# Designing a minibinder for a DUF995 protein

The target is a DUF995 domain-containing protein from Methylobacterium.

Target sequence: MGTGRRAAAVTLLVLASGSAPTGEAFRQLTASEIRARLVGKEVTDDVHWAYRFEPGGRLHVVSLGRARDARWRIDGNGLCLEADCCVQVWMVGNRVEFRRSDGTLPDEGVLQAPARRP

Starting binder: GEDLSRSDFESEEEYELYFAFWQRLRRLARENGEAEAFKRKATARTFLAAFRVFVRLLEELGDFSDEAQERVAREVYRELMQ

All structures and outcomes here are computed predictions, and none has been checked by experiment.

1. Binder R30, in helix 1, forms salt bridges with target E97 and E108 and rests against P106. What does reversing its charge with R30E do? Predicted binding is far weaker, and the binder can no longer be placed reliably. A glutamate is probably repelled by the two target acids. The starting design remains the running best.

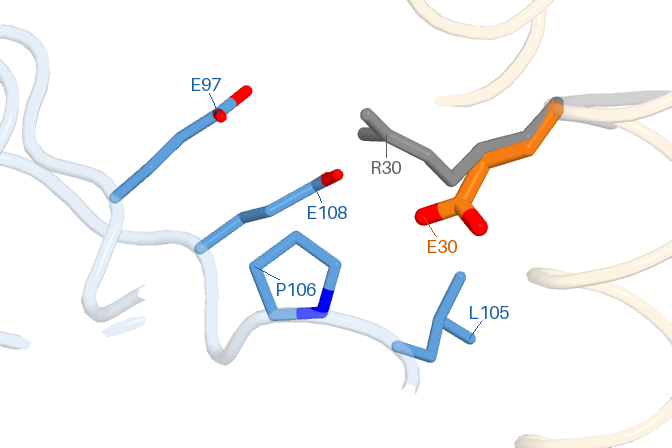
R30E, overlaid on the earlier pose near target E97, L105, P106 and E108, with the old side chain gray, the new one orange and target residues blue. In every panel, a dashed line is a polar contact in that particular model; the description keeps to bonds found in a majority of the models.

2. Binder R27 in helix 1 only grazes target L105, as A44 in helix 3 does target V47. How do R27E and A44L fare together? The variant ranks lower, with no dependable bound structure. Either the added negative charge or the extra bulk could be responsible.

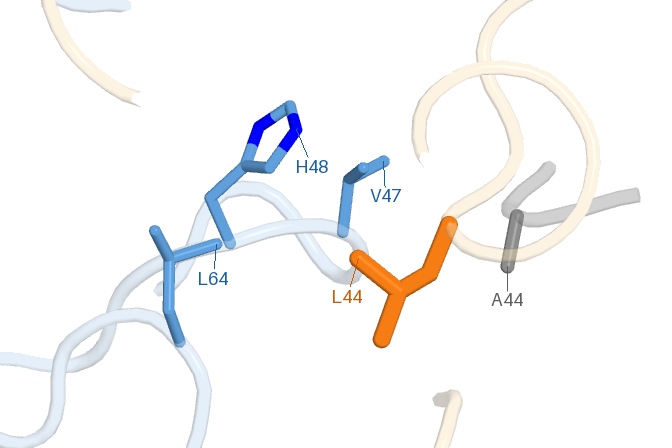
A44L beside target V47, H48 and L64.

3. Neither E34 nor A37, in the binder's helix 2, keeps a steady contact with the target. Do E34S and A37V matter? The design ranks worse, and its placement becomes uncertain. Contacts do not explain this, though serine and valine both suit a helix less well than the residues they replace.

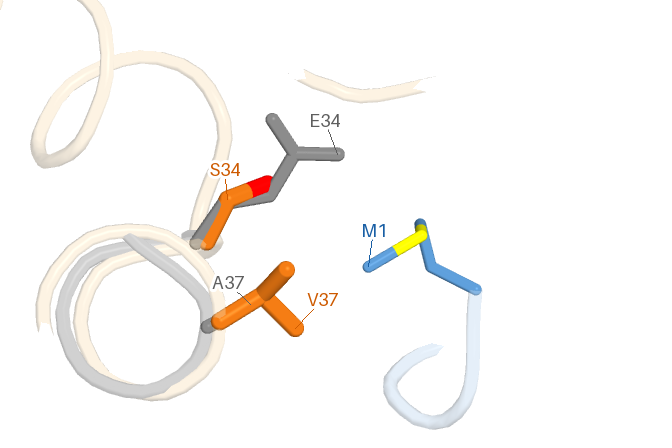
E34S and A37V, overlaid on the earlier pose, with target M1.

4. Binder K39, in helix 2, lies against target E108 and forms a salt bridge with it, close to the like charge of target R95. What comes of the conservative mutation K39R? Predicted binding is far stronger, and this becomes the running best. The arginine lies against target V110, so its longer reach and flat charged end may fit this surface better.

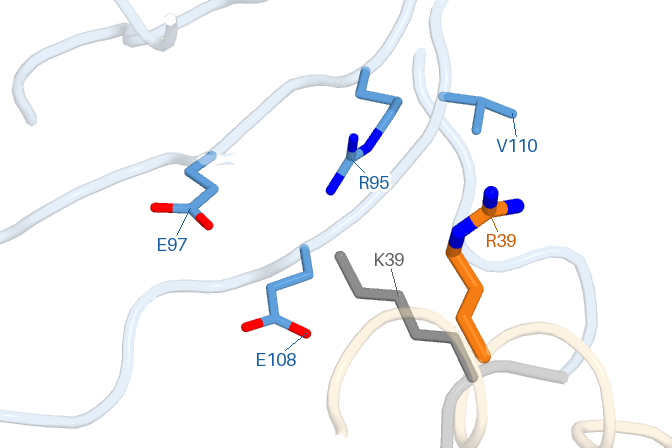
K39R among target R95, E97, E108 and V110.

5. Binder Y15, in helix 1, leans on target L64. How does the smaller, branched side chain of Y15I compare? It ranks better and is carried forward. I15 still meets L64, while binder R6 now touches L64 and nears the like charge of target R66. Target H48 gains a contact with binder F19 and loses one with binder L4. The smaller residue may let its neighbours settle closer.

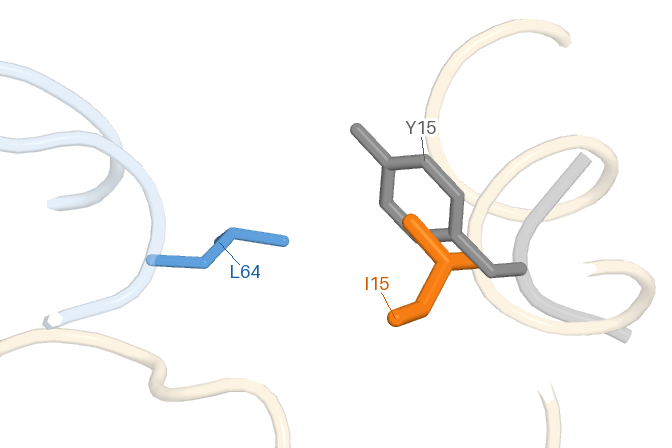
Y15I next to target L64.

6. Binder loop residue L4 sits against target V47 and shares a backbone hydrogen bond with it, while A42, in another loop, just brushes V47. What happens when both grow, with L4Y and A42L? The pair ranks far lower. Both new residues touch V47, and Y4 also reaches target L64 and hydrogen-bonds to H48. However, the backbone bonds from binder positions 4 and 6 to target V47 and L64 disappear, suggesting that the added bulk displaces the binder's first loop.

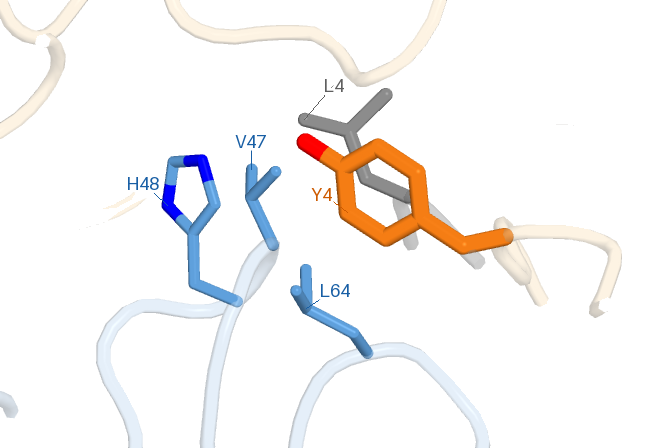
L4Y with target V47, H48 and L64.

7. In that loop, binder R6 bonds to the backbone of target L64 and lies against both L64 and the positively charged R66. Does removing the like charge with R6Y change anything? The ranking is about the same, so R6 stays. Tyrosine keeps the backbone bond and both packing contacts, which seem to matter more than charge here.

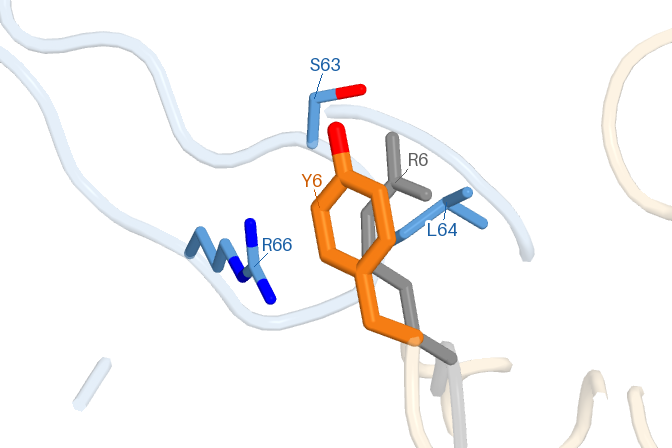
R6Y alongside target S63, L64 and R66.

8. Binder R26, in helix 1, touches target L105 and hydrogen-bonds to the backbone of P106. In the running best, it and binder R39 both form salt bridges with target E108. What is the effect of R26Y with R39Y? The variant is predicted to bind far more weakly and finds no reliable position. Losing both positive partners of E108 is a likely cause, though the two mutations cannot be separated.

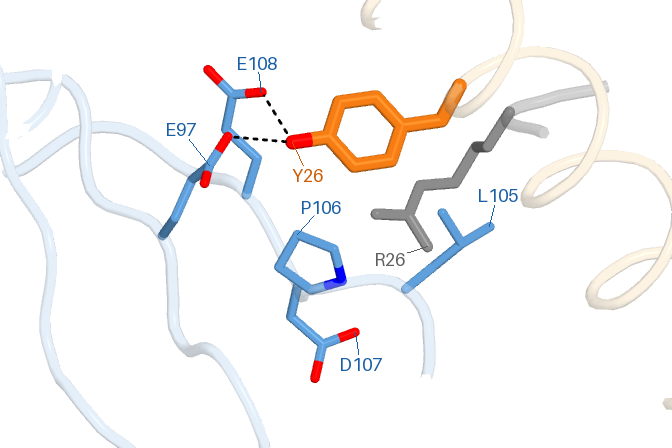
R26Y near target E97, L105, P106, D107 and E108.

9. Binder loop residue F9 makes only glancing contact with target L64, while binder R39 pairs with target E108. Where do F9M and R39Q leave the design? It ranks far worse. M9 has no lasting target contact, and Q39 hydrogen-bonds to the backbone of target G109. Binder E36 pairs with target R95, but binder R26 loses its bridge to E108 and I15 leaves L64. Either mutation could account for the drop.

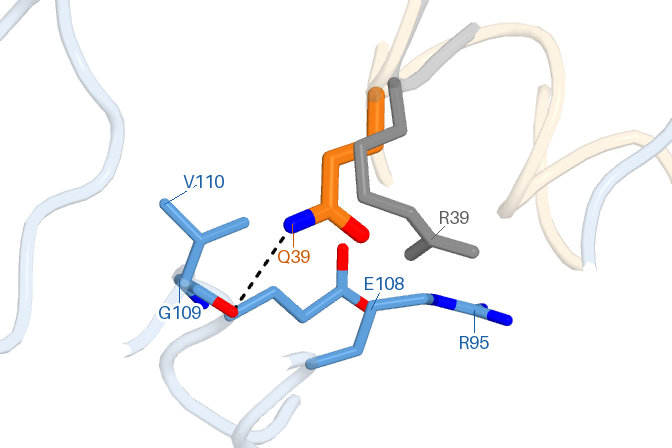
R39Q with target R95, E108, G109 and V110, the old binder overlaid on the new pose.

10. What if F9, with its light touch on target L64, changes alone through F9I? Predicted binding is far weaker. I9 makes no steady target contact, and binder I15 again loses L64. The phenylalanine ring probably supports the binder's own shape here, which also cautions against blaming the previous round on R39Q alone.

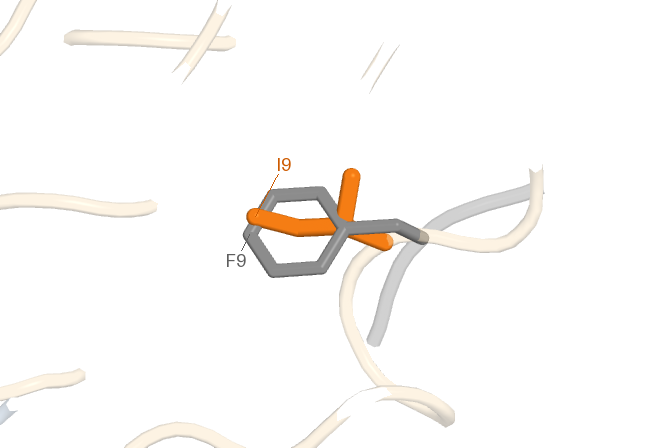
F9I, with the old binder overlaid on the new pose and no target residue near enough to draw.

11. Binder R30 bridges to target E97 and E108 and touches L105 and P106. How does R30K, which keeps the charge, compare? It ranks about level, and R30 is retained. Lysine keeps only the L105 contact, so these salt bridges appear dispensable. Read alongside round 1, this suggests that avoiding a negative charge matters more than any particular pairing.

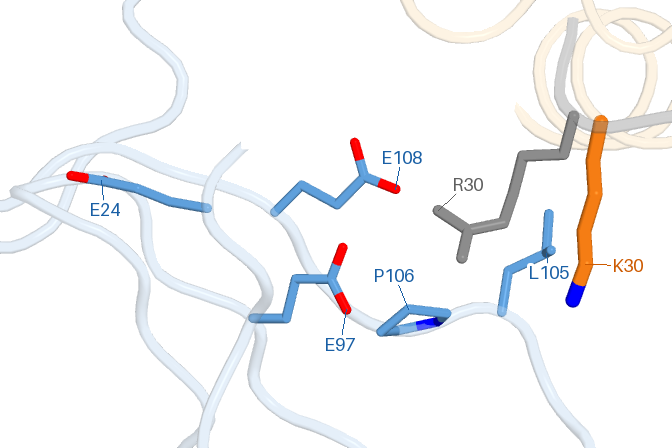
R30K with target E24, E97, L105, P106 and E108.

12. Binder I15 rests on target L64. Does it matter if I15L swaps it for its isomer? The variant ranks lower. L15 still touches L64, but binder D3, R6 and F19 lose their packing against target V47, L64 and H48, respectively, while binder L4 and E36 gain contacts. Where the side chain branches seems to influence how its neighbours sit.

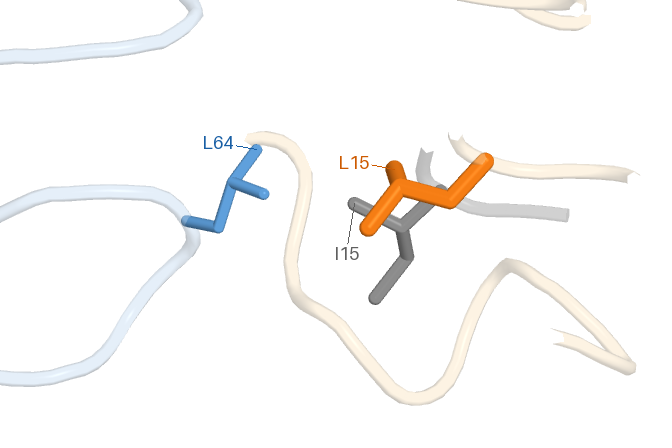
I15L beside target L64.

13. Binder R6 lies along target L64 and R66, with a backbone bond to L64. What does R6K do? The design is predicted to bind more weakly. Lysine keeps both interactions with L64 and remains near the charge of R66, but no longer lies against that residue. Arginine and tyrosine both offer a flat group, which may be why they do better here.

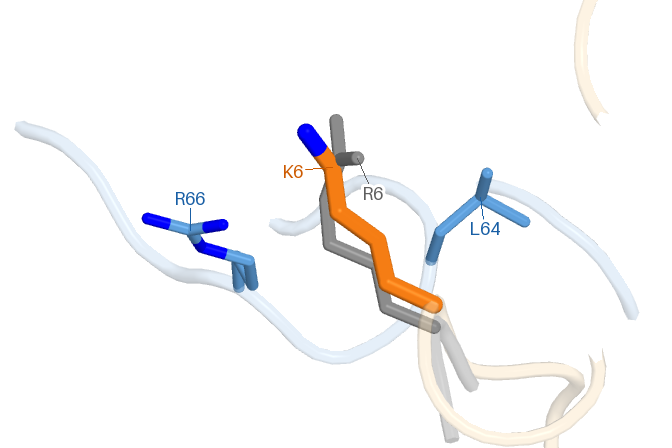
R6K next to target L64 and R66.

14. In the binder's first loop, D3 touches target V47 and forms a salt bridge with R117, while S5 skims target L64 and G65. How do D3M and S5Q fare? Predicted binding is stronger, and both join the running best. M3 gives up the salt bridge and nestles among target V47, H48, W49, V62 and L64, whereas Q5 remains peripheral. Binder R27 also meets target L105, and E36 pairs with target R95. Methionine's fit to a largely nonpolar patch is the likelier explanation, but it is not tested alone.

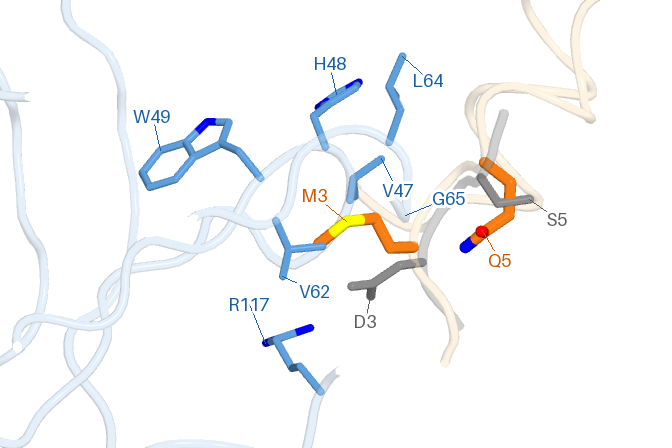
D3M and S5Q with target V47, H48, W49, V62, L64, G65 and R117.

15. In helix 1, binder F19 contacts target H48 and L64, and binder R26 engages target L105, P106 and E108. What follows from F19Q and R26W? The pair ranks worse. Q19 only grazes L64. W26 keeps the L105 contact and the bond to P106, but meets E108 without a salt bridge. Lost packing, lost charge pairing or both may be the cause.

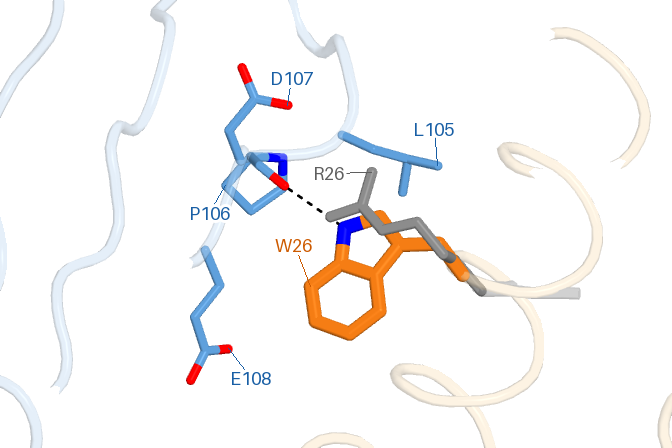
R26W near target L105, P106, D107 and E108.

16. Binder Y18, in helix 1, presses against target H48 and hydrogen-bonds to it, while binder A42 just reaches target V47. What do Y18T and A42L do together? The design ranks far lower. Neither new residue holds a target contact, and binder M3 trades target H48 for D46. Threonine is probably too short to reach H48, although A42L, also present in round 6, may contribute.

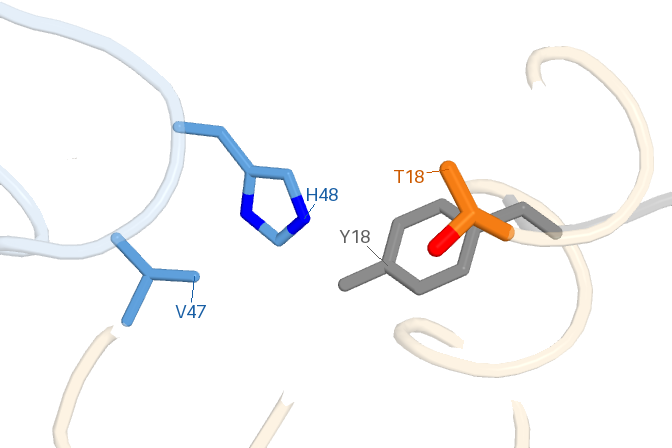
Y18T with target V47 and H48.

17. Binder R27 now lies against target L105, and F47, in the binder's helix 3, against target V47 and H48. How does R27L with F47M compare? It is predicted to bind more tightly and becomes the running best. L27 keeps the L105 contact, while M47 only brushes V47. Leucine may be a better nonpolar partner for L105, but the contacts do not clearly explain the gain or show which mutation supplies it.

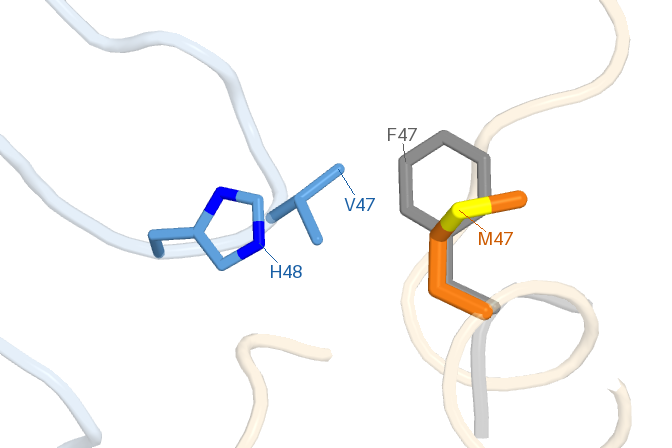
F47M beside target V47 and H48.

The best design overall carries D3M, S5Q, Y15I, R27L, K39R and F47M. It ranks far higher than the start, and its interface is predicted with confidence.

Final binder: GEMLQRSDFESEEEIELYFAFWQRLRLLARENGEAEAFRRKATARTMLAAFRVFVRLLEELGDFSDEAQERVAREVYRELMQ

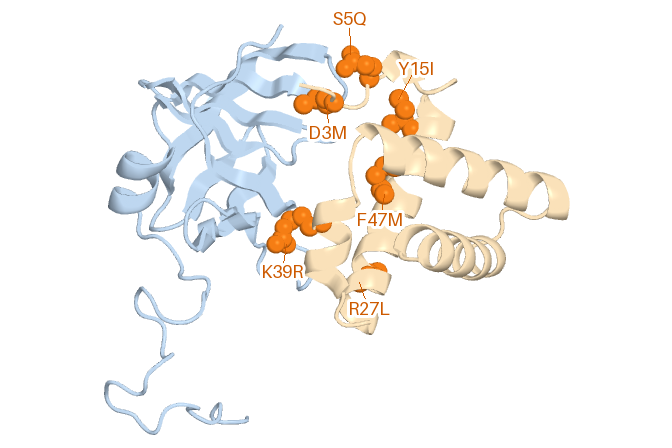
The final complex, with the target pale blue, the binder pale orange and the side chains that differ from the start as orange spheres.

The predictions favor a binder that covers target V47, H48 and L64. In the binder's first loop, that means a flexible nonpolar residue such as methionine at position 3, backbone hydrogen bonds from L4 and position 6, and arginine or tyrosine at 6. Helix 1 adds isoleucine at 15 against target L64 and the aromatic Y18, F19 and W22 around target H48. Binder F9 appears to support this arrangement indirectly.

Around target L105 and E108, the favored design places binder R26, L27 and R30 against L105, with R26 also bonding to target P106 and E108. Lysine serves about as well at 30, but arginine is much preferred to lysine at 39, and binder E36 supplies an acid for target R95.

The predictions argue against an acid at binder position 30, lysine at 6, isoleucine at 9, and leucine or tyrosine at 15. Less certainly, because the mutations come in pairs, they also disfavor extra bulk at 4, 42 and 44, smaller polar residues at 18 and 19, poorer helix formers at 34 and 37, and loss of positive charge at 26 and 39.